Reshaping a nanobody against a UspA domain

The target is a UspA (universal stress protein A) domain from a bacterium of the candidate phyla.

Target sequence: MFQKILIANDGSDCAFKALRAAVKLARRSGAELHQLSVEEHLPHYAATVGEVIEKQLEDQRYFEKVAEESKQIAADESVRLTCHILPGHEVETVVRFAEENHFDLLVIGHKGHSKIWPFHMGSTASKIADHVKCSLLIVQ

Starting nanobody: QVQLQESGGGLVQAGGSLRLSCAVSGISFIYAQMYWYRQAPGKQRELVAIIDTIGDTKYADSAKGRFTISRDNTKNTVYLQMDNLKPEDTAVYYCNAYINLKHYWGQGTQVTVSS

Predicted complex (target, then binder):
């Protein structure tokens, strides 16, 4: 059914829960599994190029650890995981990457709480759902 | 196989202008954050300008108001327009691409500003 799966992972607990689900799907189906982490583009509040570089070094360390943990989780299920870490705007980068690389399933995490609804998606997840053109799996 | 090829350097008199170009191949340019660095003789390489994947820019204080970074995603090319050049701007200018946690460097192009 699905042959090429993308999991968006920002390092949150919700994203790792989604990764574990995506890994199990890929294990059962034999699908190609990729992970995308989006490194923030230029910080809005950075006044100098030096502040941009400092932020970038912090992000590099952070996303290296996310990718390392993700590969271990996949390896524990004998699934190959290809990790991509791209600078850009989170929603635009995820949607564009999924379309241009012909993914047929995008997996994302969901932050569930509600005062009005049983579940309330995060702002990023809601915007991805509005724009993505492939199948979407939201993991709670 | 990643290649960054700078061009447009040369000798110019103070107050003049130059436009540098950097053609990029071997990576997905639209996902790369692009930089111009420079290195004067005997000095450390310093960042001059940044342009991100959506076109937002930042400049070093020495470049603000005089230099403009831009990109053309249809040509996989980043530019540095340098106006009102000063002898202090004399350096080798390097193009740099950042994607997938890696920095890729060009060979550099010499800019020499005479008084």
């Amino acid at each position: 059914m699905f042959q090429k799966i993308l999991i968006a992972n920002d390092g949150s607990d919700c994203a790792f829960k989604a990764l574990r689900a995506a890994v199990k799907l890929a294990r059962r189906s034999g699908a190609e599994l990729h992970q995308l982490s989006v490194e923030e583009h230029l910080p809005h509040y950075a006044a100098t190029v030096g502040e941009v570089i400092e932020k970038q070094l912090e992000d590099q360390r952070y996303f290296e650890k996310v990718a390392e943990e993700s590969k271990q989780i996949a390896a524990d299920e004998s699934v190959r995981l290809t990790c991509h870490i791209l600078p850009g705007h989170e929603v635009e980068t995820v949607v564009r990457f999924a379309e241009e690389n012909h993914f047929d399933l995008l997996v994302i995490g969901h932050k569930g709480h509600s005062k009005i609804w049983p579940f309330h998606m995060g702002s990023t997840a809601s915007k991805i759902a509005d724009h993505v053109k492939c199948s979407l799996l939201i993991v709670q | 196989q990643v290649q960054l090829q700078e061009s447009g350097g040369g000798l110019v008199q103070a107050g003049g202008s130059l436009r540098l170009s950097c053609a990029v191949s071997g990576i997905s340019f639209i996902y790369a954050q692009m930089y111009w660095y420079r290195q004067a003789p005997g000095k450390q390489r310093e960042l001059v300008a940044i342009i991100d994947t959506i076109g937002d820019t930042k400049y070093a204080d020495s470049a603000k108001g005089r230099f403009t970074i831009s990109r053309d995603n249809t040509k996989n090319t980043v530019y540095l327009q340098m106006d009102n050049l000063k002898p202090e701007d004399t350096a080798v200018y390097y193009c740099n691409a950042y994607i997938n946690l890696k920095h890729y460097w060009g060979q550099g192009t010499q800019v020499t500003v005479s008084s």

The site spans target strand residues E39 and H84 to P87, the loop around L42, and helical stretches from V49 to E64 and E92 to E100. Numbering is sequential along each chain, with no antibody scheme. All structures and binding effects here are computed, not measured. Each round is compared with the working design, the best so far, and swap positions always refer to the binder.

What does L to M at position 101, in CDR3, do? The design ranks about the same, and the swap is not kept. Both hydrophobic side chains lie against target Q60, E64 and I85, so methionine seems to add nothing.

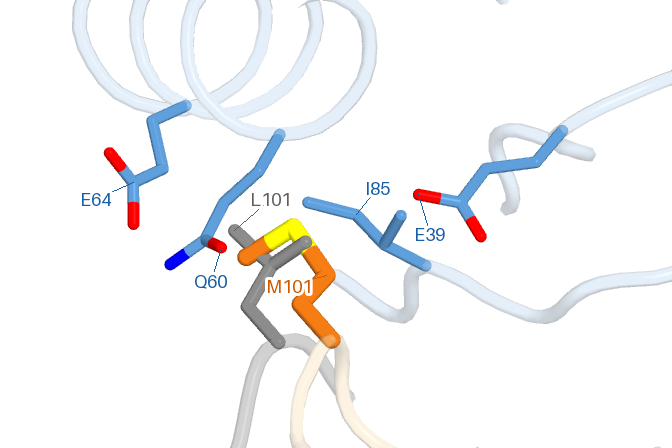
L to M at position 101 near target Q60, E64 and I85, with the old side chain gray, the new one orange and target residues blue. These views use one predicted model apiece and draw its polar contacts as dashes; the text counts only contacts that most of the models share.

How do T to M at position 53 and D to F at position 56 fare together? They rank worse. The original CDR2 residues only graze the target, T53 at its P87 and G88, and D56 at its H41 and L42. The bulkier variant has no reliable pose, so contacts cannot explain the loss.

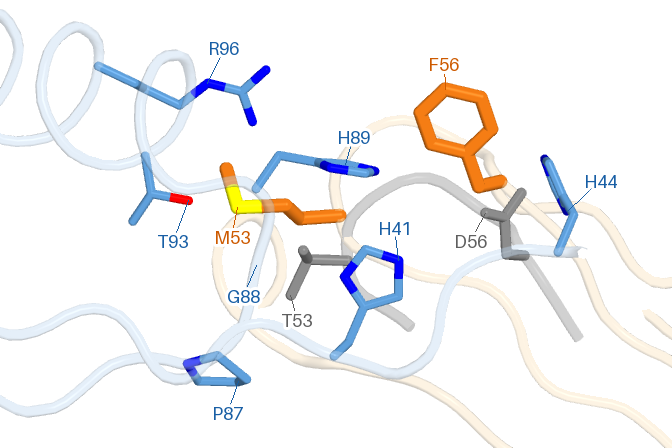
T to M at position 53 and D to F at position 56, near target H41, P87 and G88.

What about I to S at position 30, in CDR1? This is predicted to strengthen binding and enters the working design. Isoleucine merely brushes target R96 and E100, while serine hydrogen-bonds to R96. A small polar group seems to suit this charged edge.

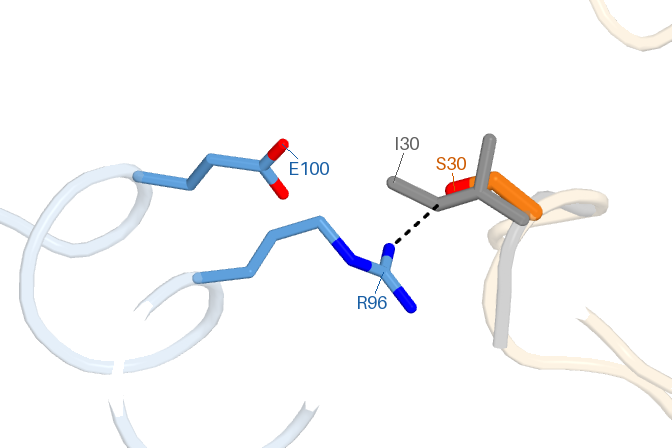
I to S at position 30, beside target R96 and E100.

What follows from Q to H at position 33 with D to T at position 52? The result is a poorer predicted binder. Position 33 keeps target P87 but loses H41, and position 52 loses target L42. The pose also shifts, drawing binder L47 off target V49 and I53. Neither swap can be blamed alone.

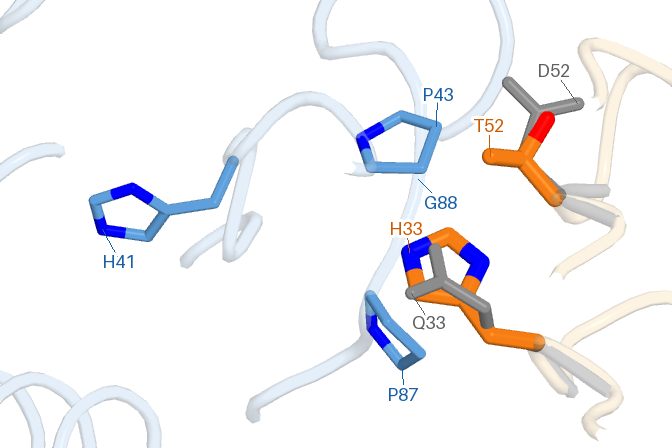
Q to H at position 33 and D to T at position 52 near target H41 and P87, with the old binder laid onto the new pose.

How does Y to S at position 98, in CDR3, rank? It ranks far worse. Tyrosine hydrogen-bonds to target E39 and rests against E39 and Q56, whereas the serine variant has no dependable pose. Serine retains a hydroxyl but probably lacks the reach and surface to substitute.

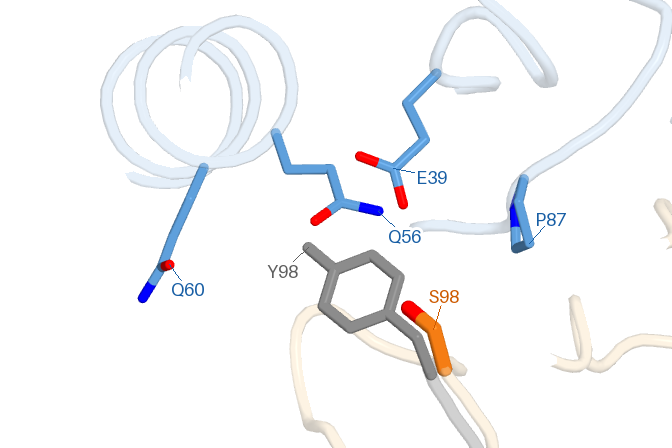
Y to S at position 98, near target E39, Q56 and P87.

And Y to L at position 98? Predicted binding weakens. Leucine only skims target E39, Q56 and P87 and cannot make tyrosine's hydrogen bond. Binder K58 also loses its bond to the target A46 backbone. Together, the two rounds suggest that position 98 needs both ring and hydroxyl.

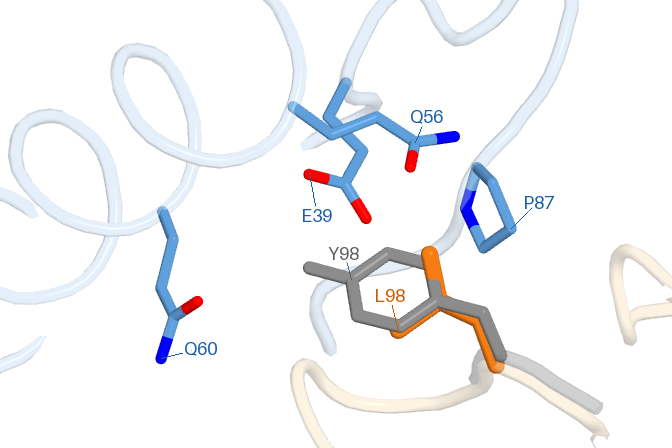
Y to L at position 98, near target E39, Q56 and P87.

Where does S to L at position 30 leave the design? It ranks worse. Leucine leans on target R96 without serine's hydrogen bond, and the pose moves, separating binder Y31 from R96. As with isoleucine, a hydrophobic side chain appears to be the poorer partner here.

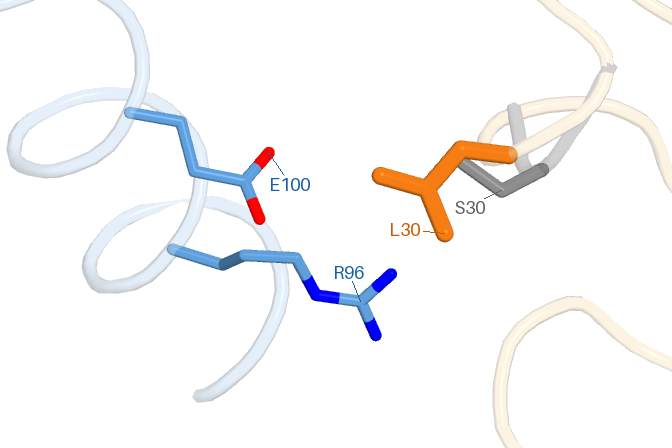
S to L at position 30, beside target R96 and E100.

What happens with K to F at position 58 plus N to V at position 100? The pair makes a far poorer predicted binder, with no trustworthy pose. Before the swaps, K58 in CDR2 touches target L42 and bonds to the A46 backbone, while N100 in CDR3 bonds to the target I85 backbone. Both polar side chains go at once, so their effects cannot be separated.

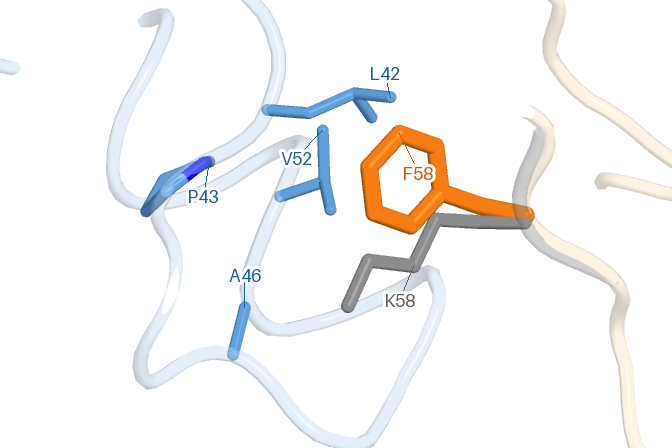
K to F at position 58 near target L42 and A46, with the variant laid onto the earlier pose.

What does reversing a charge, D to K at position 52, bring? It is predicted to weaken binding. Aspartate sits against target L42, while lysine reaches H44 instead. The pose shifts, and binder L47 and I50 leave target V49, I53 and V52. Lysine's length or charge may fit poorly beside this histidine-bearing loop.

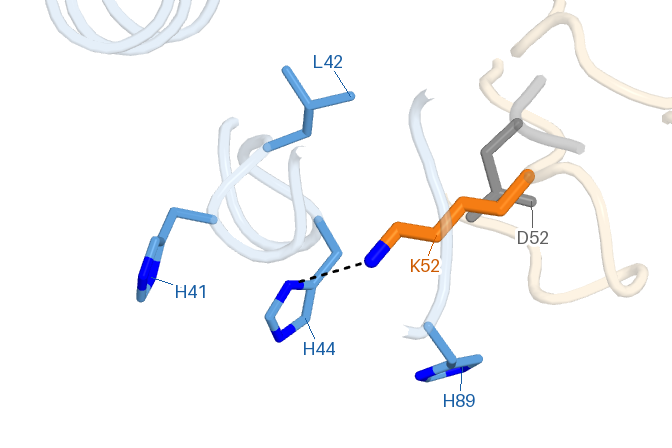
D to K at position 52, near target L42, H44 and H89.

How does Y to W at position 31, in CDR1, compare? The variant ranks worse. Tryptophan keeps target L86, R96 and F97 and adds T93, but gives up tyrosine's hydrogen bond to target E100. The larger ring may fit less well, though the contacts do not settle the cause.

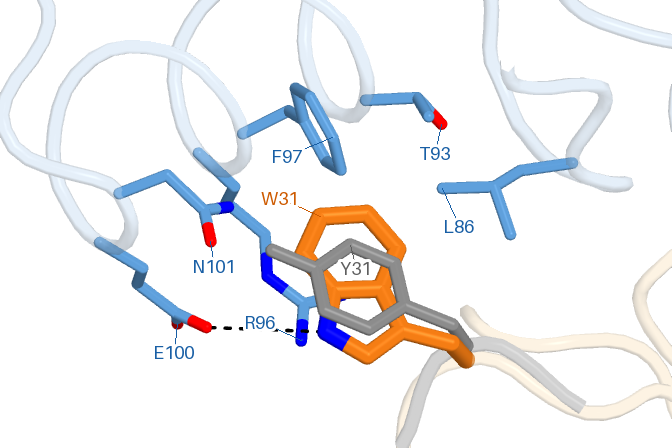
Y to W at position 31, among target L86, T93, R96, F97 and E100.

What about Y to F at position 31 with D to E at position 56? This is a better predicted binder, and both swaps are carried forward. Phenylalanine nestles among target L86, T93, R96, F97 and E100, so the hydrogen bond to E100 looks dispensable. Binder E56 has no lasting contact, where aspartate grazed target L42 and H89. Neither swap is tested alone. The pose again pulls binder L47 off target V49 and I53, so that shift is not always costly.

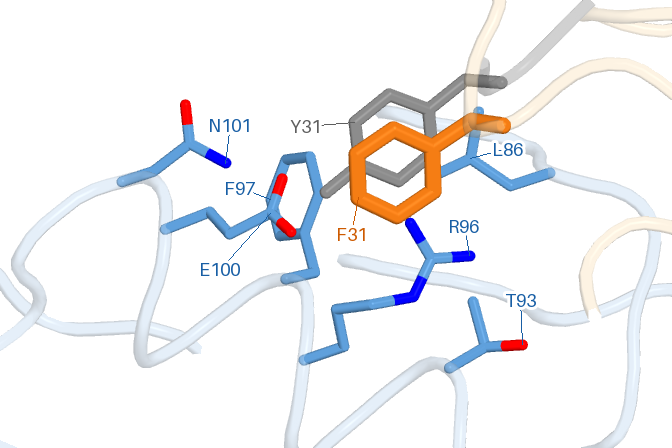
Y to F at position 31, among target L86, T93, R96, F97 and E100.

What comes of Y to D at position 35 and I to E at position 99? Together they rank worse. Position 35 has no stable target contact before or after, and position 99 touches target L86 either way. Placing a charge against that leucine may be unfavorable, but the contacts show no clear cause.

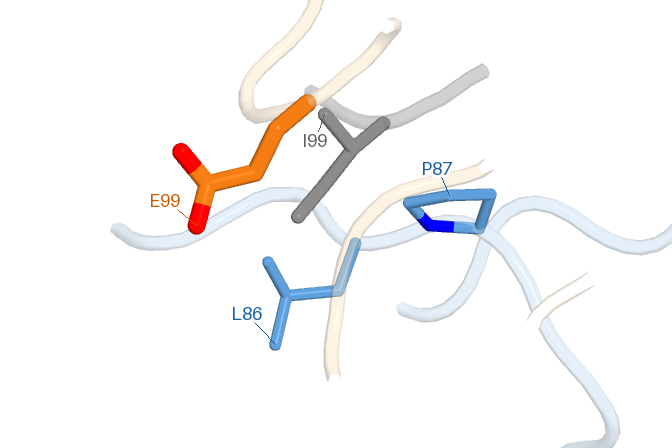
I to E at position 99, beside target L86 and P87.

How do T to L at position 53 and I to R at position 54 fare? They are predicted to weaken binding greatly, and no reliable pose emerges. Binder T53 originally skims target P87, G88, E92 and R96, while I54 lies against target H89 and E92. Both pairs that enlarge position 53 lose ground, hinting at limited room, but each includes another swap.

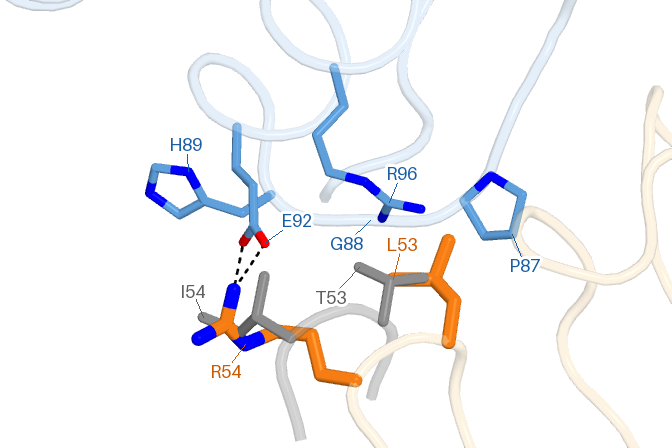
T to L at position 53 and I to R at position 54, near target G88, H89, E92 and R96.

What is the effect of L to I at position 101 with H to N at position 103? The design ranks better, and both CDR3 swaps stay. Isoleucine keeps leucine's contacts with target Q60, E64 and I85. Asparagine hydrogen-bonds to target Q56, which histidine only brushes in the preceding working design. This pairing of amides is a plausible contributor, though it is not isolated.

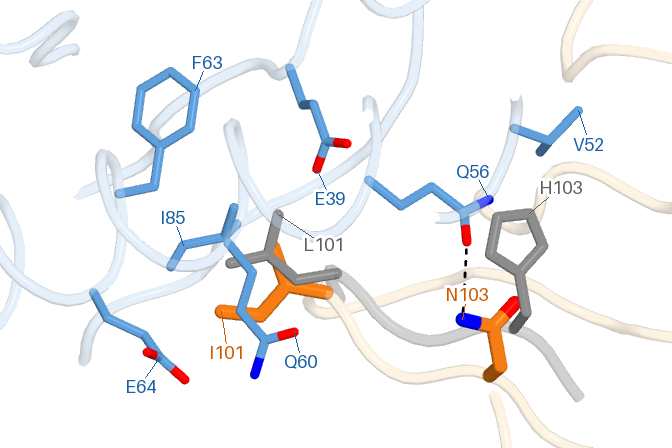
L to I at position 101 and H to N at position 103, near target Q56, Q60, E64 and I85.

What does D to S at position 52 do? The ranking is essentially unchanged, so aspartate stays. Its current hydrogen bond to target H89 gives way to serine's contact with L42, and binder I101 gains a backbone bond to target Q60. A negative charge therefore seems optional here.

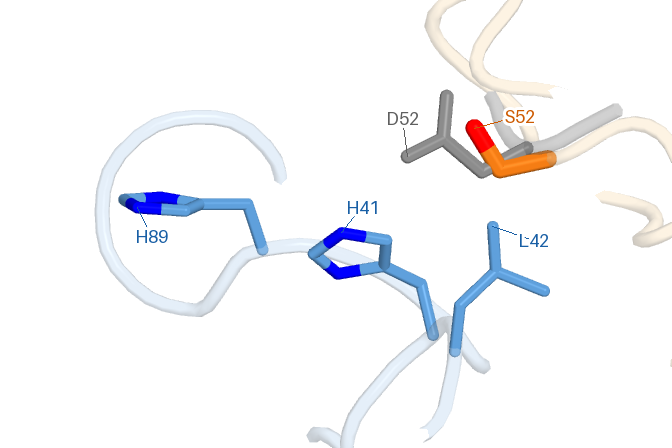
D to S at position 52, near target H41, L42 and H89.

What about S to Y at position 30 with F to Y at position 31? The combination ranks far worse. Position 30 loses its hydrogen bonds to target R96. Position 31 regains the bond to target E100 but loses T93 and R96. Releasing R96 may explain the drop, although the swaps' shares are unknown.

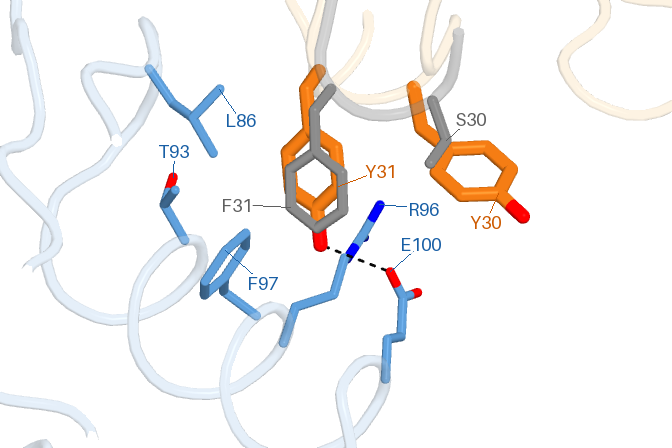
S to Y at position 30 and F to Y at position 31, near target T93, R96 and E100.

How does N to Y at position 100 turn out? It gives a far better predicted binder and is kept. Asparagine's backbone bond with target I85 gives way to a ring lying against target H84 and L86. Binder Y37, L47 and K58 also gain contacts with target V52, A47 and H44, respectively. The broad ring probably covers this strand surface better than a small amide does.

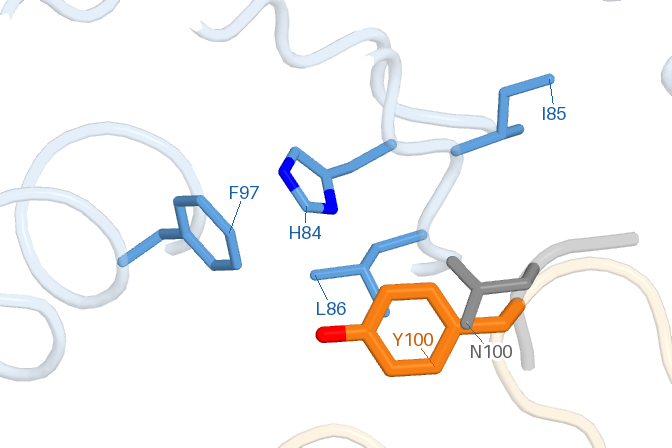
N to Y at position 100, beside target H84, I85 and L86.

That variant is the overall best and ranks far better than the start, with a confidently predicted interface. It carries S30, F31, E56, Y100, I101 and N103.

Final nanobody: QVQLQESGGGLVQAGGSLRLSCAVSGISFSFAQMYWYRQAPGKQRELVAIIDTIGETKYADSAKGRFTISRDNTKNTVYLQMDNLKPEDTAVYYCNAYIYIKNYWGQGTQVTVSS

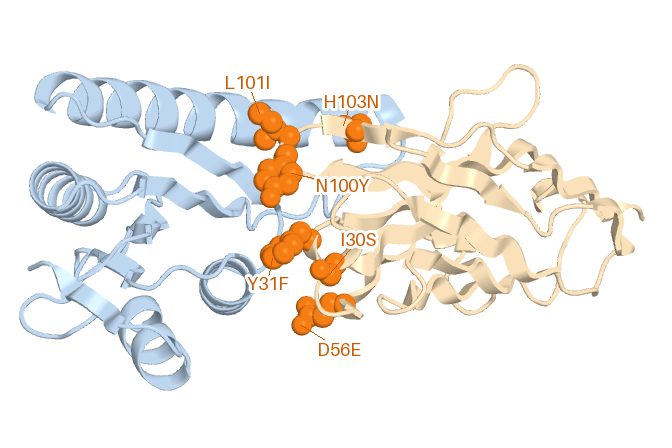
The final complex, with the target pale blue, the binder pale orange and side chains that differ from the start as orange spheres.

The predictions favor a binder that surrounds target L86 with hydrophobic and aromatic side chains: F31, I99 and Y100. They favor tyrosine at binder position 98 for target E39, a small hydrogen-bonding residue at 30 for target R96, and an aliphatic residue at 101 against target I85. Binder Y35 and N103 supply hydrogen bonds to target Q56, while framework residues Y37, R45 and W105 cover target V49.

The predictions disfavor shrinking binder position 98, bulky hydrophobic residues at 30, tryptophan at 31 and lysine at 52. Enlarging position 53, putting acids at 35 and 99, and replacing K58 also look risky, though that evidence comes only from paired swaps.